# Side-chain replacements in a nanobody against glucosyl-3-phosphoglycerate synthase

The target was a bacterial glucosyl-3-phosphoglycerate synthase.

Target sequence: MPAAGVAAIVPAKDEVPRVVSTVAALRSLPEVELVVVVDDGSSDDTAAWAAGAGALVVRHPTNLGKAAALQTGVERLAEEEQRRGVAPFVLLFADADLEGSAAELGRLCRPVLDGAADLAVANIPRSASSHGAGRVVRLARGQIETMTGRRFEQPLNGMRAMTREAFGWASPLASGWGVEAAMLVDVVRAGGRVVEVPITLSHRATGTDLRGQLHRARQMRDVSRALVERRFRSA

Starting nanobody, numbered sequentially along the chain: EVQLVESGGGLVQPGRSLTLSCAASGFTISGLLMGWYRQAPGKQRELVAAIRGSKTIYADSVKGRFTISRDNAKNSIYLQMNSLRPEDTALYYCAAFEGVDPGSLYWGQGTQVTVSS

Predicted starting complex, target first:
């Protein structure tokens, strides 16, 4: 049975100024039938504004992290599919801060909707001024290649489209910032087809300030933990 | 009975101004997210402007030209539309949001704004 369409799952925390335009841009995509925002313990009015923009909204009472937010979003979507009596949607995972750039994500959905891939990962062209992917990305590339035989350019990119079956292969999701890396390992090991799709995000900035350094340290910890877990799962 | 009633639409020439009003009855708007939305033929309904407390958000296409405001004493919101353009032609809706559930969002019937020579 063909999928009912695409449902976007958008984890969000403290994104009032940007969540409205992100939801609007996702809703403008002809492939996207609905947008689910998971408000992961925001202290501002993120949930109210996301609902005002036309999203289905689920709230966590506290910040439970990205893996929990993705799981909650898919569970809410499953309830909605049952209510509507439709086949499961293809999932599109999108960050809450994309604003108008979210309209560029339609290209991710196509290979999955056409049955050419089970998981599509965004590949955002890097500028010459970038130092490439940094240490966490290089770790993830090498470890994923060792474990699966596959090399991915942007294994930590959170913008992805996937089938519901592939989401099942990746469950239970890894904790925290390890979700993306572990998902690639799980889908490839299950025999799933993974493609990287070039996407242009002209409005998203990537900074390297002090907060960025703390974020990378937490990301390294979580990615390392997730990959170690997956390594021993297969052993 | 919960109602939102829009008024103030009409036919105007490009460059002119119009003020839309939305009066709420059956509930109190103070503290709620309130918004103006529009739908042109063949397009999805889109957010134009929204207000909660002192915070406002505008669609990029209307920033600097439109102003949303609220009068709690009259239980109403307004949209001041300046420098109108033909692409602002649409049916304009008022909406109120009492919670996050789908049944918590109330819509008015809409008021038509047509901008043409």

All structures and binding outcomes described here were computed, not measured.

## CDR2 and the surface around target Trp49

The first step, Lys55→Arg/Ile57→Met in the binder's CDR2, gave a large predicted gain over the start and became the working design. Lys55 had only grazed target Trp49, whereas Arg55 lay against both Trp49 and Val16. Met57 kept isoleucine's contacts with target Val20 and Trp49 and also reached Val16. The longer side chains probably covered this hydrophobic patch better, although they changed together and the pose also shifted.

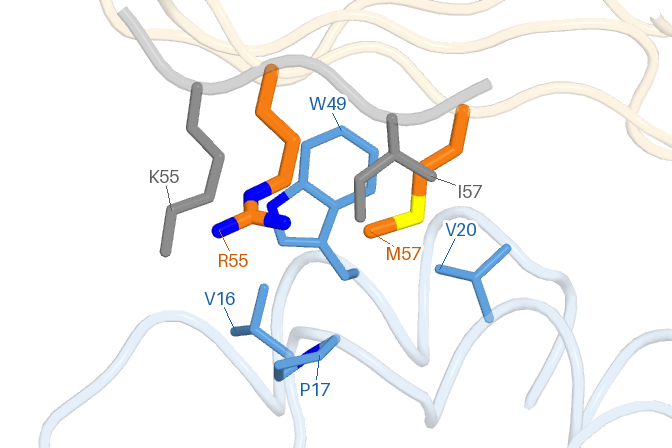
Lys55→Arg/Ile57→Met, with old side chains in gray, new ones in orange, and target Val16, Pro17, Val20 and Trp49 in blue. These views use one predicted model apiece and draw its polar contacts as dashes; a bond that most other predictions lack is treated as absent in the text.

Leu33→Phe/Phe97→Ser scored below the working design. Phe33 in CDR1 retained target Trp49 and added Gly52, but in CDR3 the small, polar serine gave up most of Phe97's packing on target Ala51 and Gly52. Elsewhere, binder Leu47 and Met57 gained contacts with target Val20 and Pro17, respectively, while binder Asp60 approached target Glu99. Lost packing and repulsion between the two acids may both have contributed.

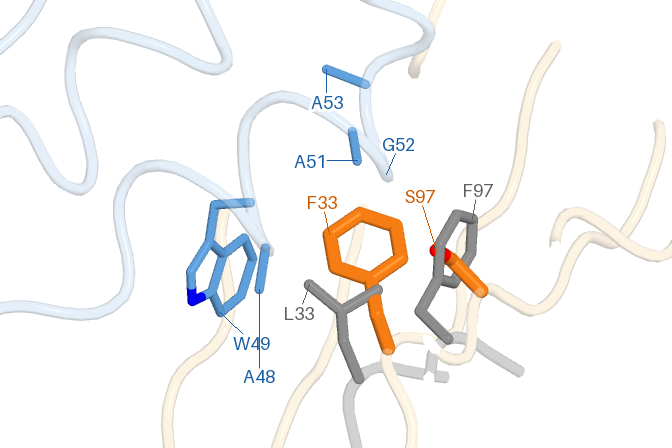
Leu33→Phe/Phe97→Ser beside target Ala48, Trp49, Ala51, Gly52 and Ala53.

With Ala50→Phe/Phe97→Asn came a large predicted loss. Binder Ala50 had rested on target Trp49, and Phe97 on target Ala51 and Gly52, but the variant could not be placed reliably. Crowding at position 50 and removal of the ring at 97 were both plausible causes.

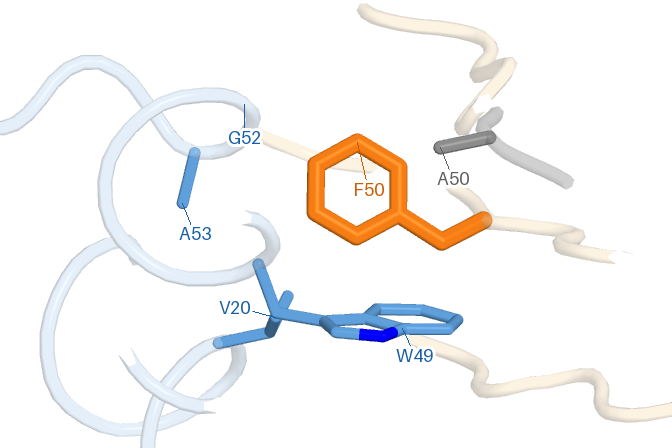
Ala50→Phe with target Val20, Trp49, Gly52 and Ala53.

Arg55→Met/Met57→Leu underperformed in silico by a wide margin. The outgoing pair had covered target Val16, Val20 and Trp49, and no dependable binding geometry emerged for the new pair. Hydrophobicity alone was apparently not enough for this patch.

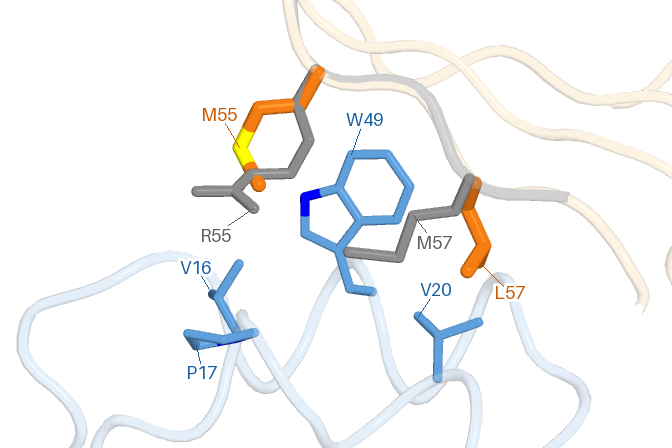
Arg55→Met/Met57→Leu laid onto the earlier design's pose, near target Val16, Pro17, Val20 and Trp49.

The next step, Met57→Ile/Val100→Trp, scored far below the working design. It altered both the methionine on the target's Trp49 patch and the CDR3 valine that met target Ala47, Ala51 and Val57. The modelled complex was too uncertain to show whether shorter reach at 57 or added bulk at 100 was responsible.

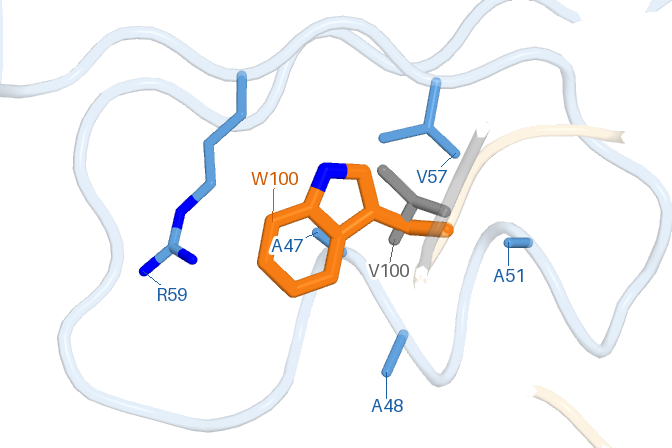
Val100→Trp among target Ala47, Ala48, Ala51, Val57 and Arg59.

## The interface periphery and target Asp45

Met34→Thr/Tyr58→Ser produced a predicted gain, and both replacements were carried forward. Neither position made sustained contact with the target before or after. Binder Arg52 gained packing against target Asp45, which hinted at an indirect adjustment, but the contacts did not otherwise explain the result.

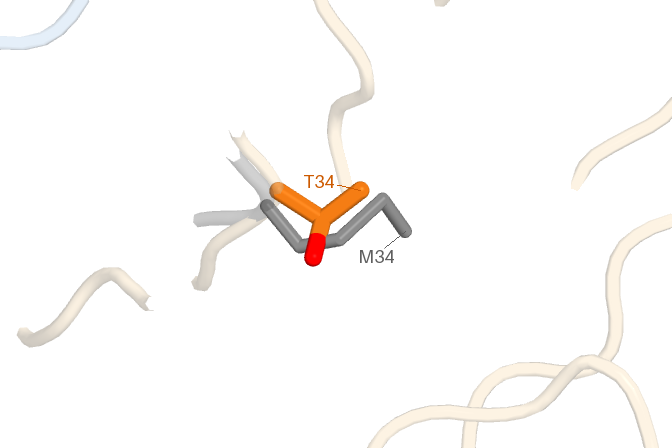
Met34→Thr, with no target residue close enough to be drawn.

Arg52→Lys/Leu105→Ile outperformed the working design in silico and took its place. Lys52 preserved arginine's salt bridge to target Asp45 and its packing on Asp45 and Trp49, and also touched target Ala48. Position 105 had no lasting target contact in either form. Lysine's slimmer end may have fitted the helix better while still pairing with the acid, although its effect was not isolated.

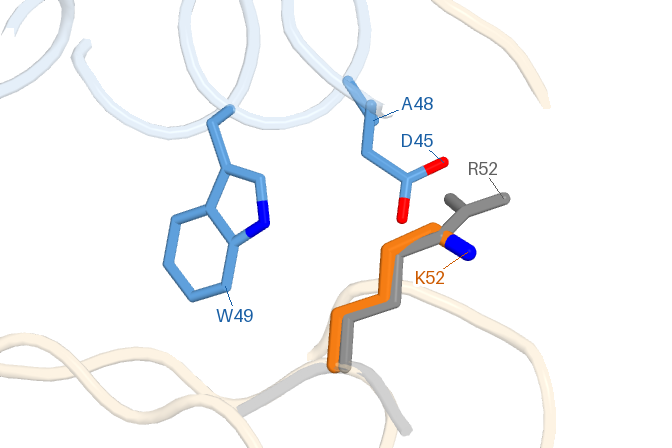
Arg52→Lys beside target Asp45, Ala48 and Trp49.

Leu33→Phe/Asp101→Ser scored level with the working design and was not adopted. Phe33 kept leucine's contacts with target Ala48 and Trp49 and extended to Gly52, while Ser101 lost the aspartate's glancing contact with target Val57. Either both changes mattered little or they offset each other.

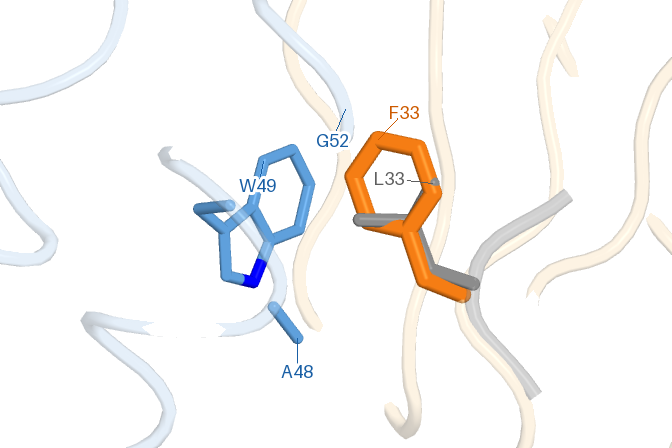
Leu33→Phe with target Ala48, Trp49 and Gly52.

For Lys52→Arg/Pro102→Ser, the result was a predicted loss. Arginine maintained the salt bridge to target Asp45 and the contact with Trp49, but lacked lysine's packing on Asp45 and Ala48. Ser102 lost a marginal contact with target Leu56. This was consistent with a preference for lysine, though removing proline could also have loosened CDR3.

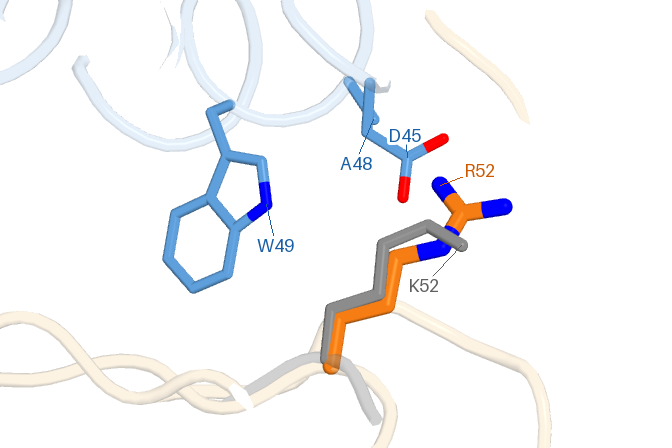
Lys52→Arg near target Asp45, Ala48 and Trp49.

## CDR2 and CDR3 along the target helix and neighboring strand

Ile51→Arg/Val100→Leu left the prediction essentially unchanged, so the working design stood. Binder position 51 only skimmed target Trp49 with either side chain. Leu100 kept target Ala47 but exchanged Ala51 and Val57 for Arg59 on the target strand, possibly an even trade.

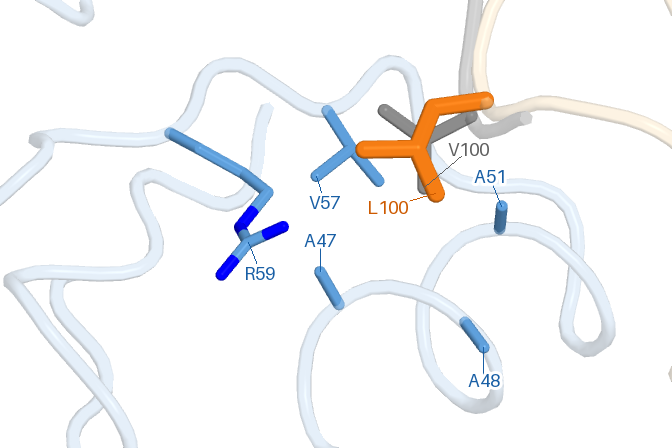
Val100→Leu among target Ala47, Ala48, Ala51, Val57 and Arg59.

Arg55→Tyr/Val100→Trp underperformed in silico. Tyr55 met target Val16 and Trp49, as arginine had. Trp100 retained target Ala47 and Val57 and reached Arg59, but lost Ala51. The indole may have sat less well against the helix, or arginine's positive charge may have suited the target's Trp49 ring better than tyrosine did.

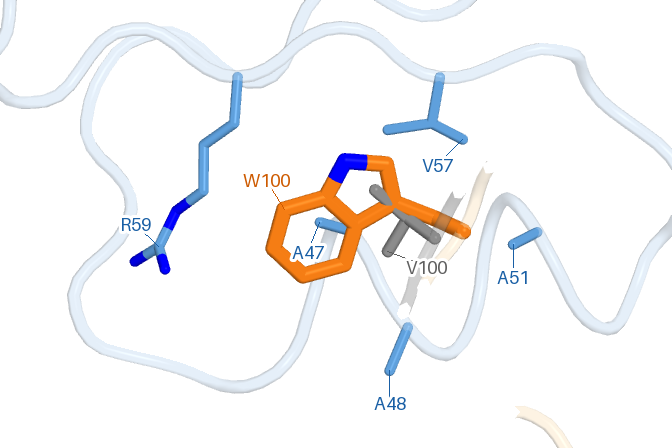
Val100→Trp beside target Ala47, Ala48, Ala51, Val57 and Arg59.

The step Ile51→Thr/Phe97→Tyr scored on a par with the working design and was not retained. Thr51, like isoleucine, only brushed target Trp49, and Tyr97 reproduced the packing on target Ala51 and Gly52. These small residues leave a flat patch of helix that probably accommodated either ring.

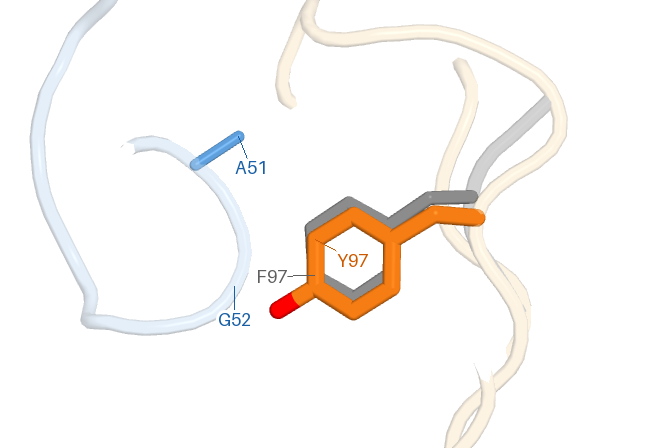
Phe97→Tyr with target Ala51 and Gly52.

Met57→Trp/Phe97→Trp brought no clear predicted gain or loss and was set aside. Trp57 kept target Val20 and Trp49, added Ser21 and Ala24, and hydrogen-bonded to Ser21. Trp97 stayed on target Ala51 and Gly52 and formed a hydrogen bond to the Ala51 backbone. However, binder Leu33 lost its packing on target Ala48, as did binder Tyr37 on target Gly52. The larger rings seemed to add contacts at the expense of existing ones.

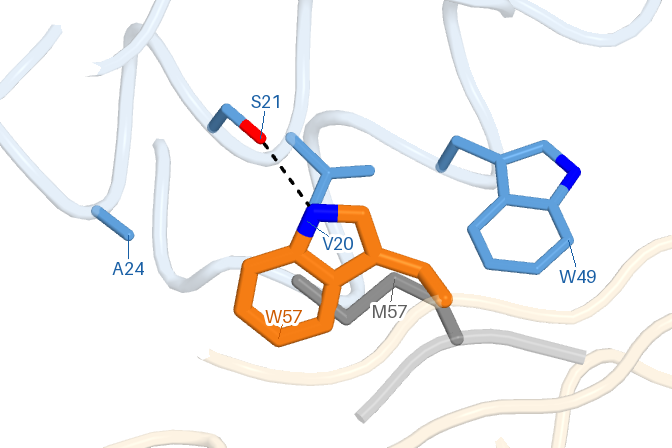
Met57→Trp near target Val20, Ser21, Ala24 and Trp49.

Ala50→Val/Phe97→Tyr led to a large predicted loss. Val50 still touched target Trp49, and Tyr97 still covered target Ala51 and Gly52, but binder Lys52 lost target Ala48. Because Tyr97 had been tolerated alongside Thr51, valine was the likelier cause. Its branched side chain may have crowded the target tryptophan.

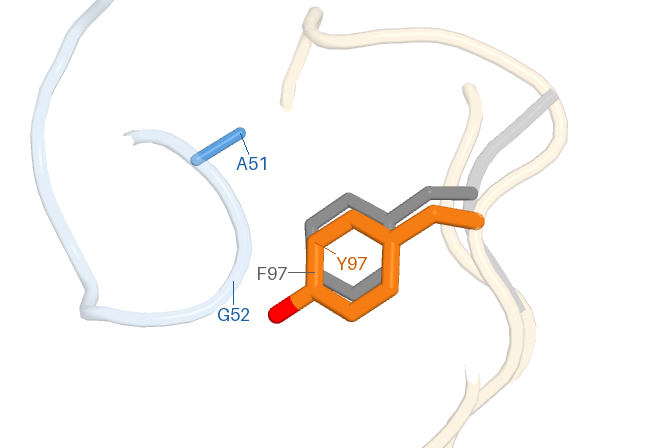
Phe97→Tyr beside target Ala51 and Gly52.

Lys52→Arg/Met57→Ile scored below the working design. Arg52 kept the salt bridge and touched target Ala48 and Trp49, but no longer packed against Asp45. Ile57 met target Val20 and Trp49, as methionine did. These small differences explained little, though they suggested that reaching target Ala48 was not sufficient in itself.

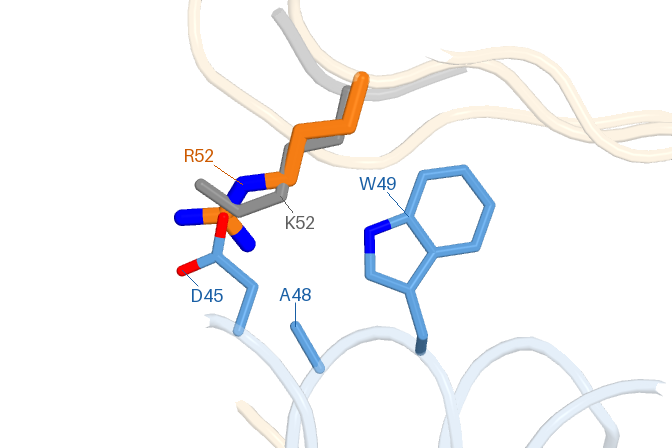
Lys52→Arg with target Asp45, Ala48 and Trp49.

## The interface as a whole

The best design carried Met34→Thr/Arg52→Lys/Lys55→Arg/Ile57→Met/Tyr58→Ser/Leu105→Ile. It scored far above the start, and its interface was predicted with confidence.

Final sequence: EVQLVESGGGLVQPGRSLTLSCAASGFTISGLLTGWYRQAPGKQRELVAAIKGSRTMSADSVKGRFTISRDNAKNSIYLQMNSLRPEDTALYYCAAFEGVDPGSIYWGQGTQVTVSS

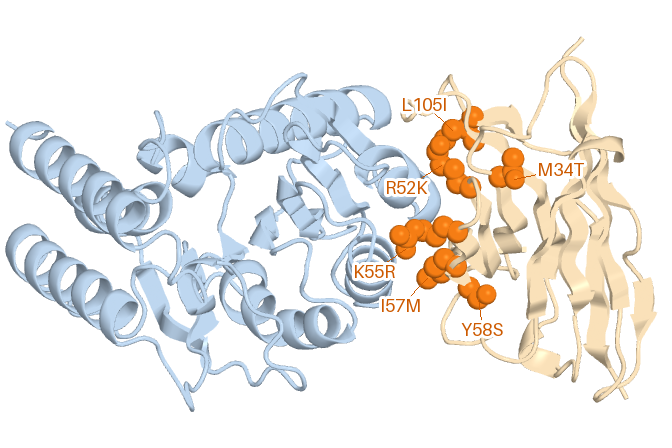
The whole final complex, with the target in pale blue, the binder in pale orange and side chains that differ from the start as orange spheres.

The predictions favored a binder that surrounded target Trp49 with Leu33, Ala50, Lys52, Arg55 and Met57. They favored a very small residue at 50 and a lysine at 52 that both packed against target Asp45 and paired with its charge. Long, flexible arginine and methionine at 55 and 57 extended the coverage to target Val16 and Val20.

In CDR3, they favored an aromatic ring at 97 over target Ala51 and Gly52, and a modest aliphatic side chain at 100 near target Ala47. The framework supplied hydrogen bonds, from Tyr37 to the target Gly52 backbone and from Gln44 and the Arg45 backbone to target Arg27. Binder Thr34, Ser58 and Ile105 accompanied predicted gains without steady contacts of their own.

The choices to avoid, each seen only in paired replacements, were larger residues at 50, small polar residues at 97, tryptophan at 100, methionine or tyrosine at 55, and a return to arginine at 52 or isoleucine at 57. Extra contacts alone did not reliably improve predicted binding.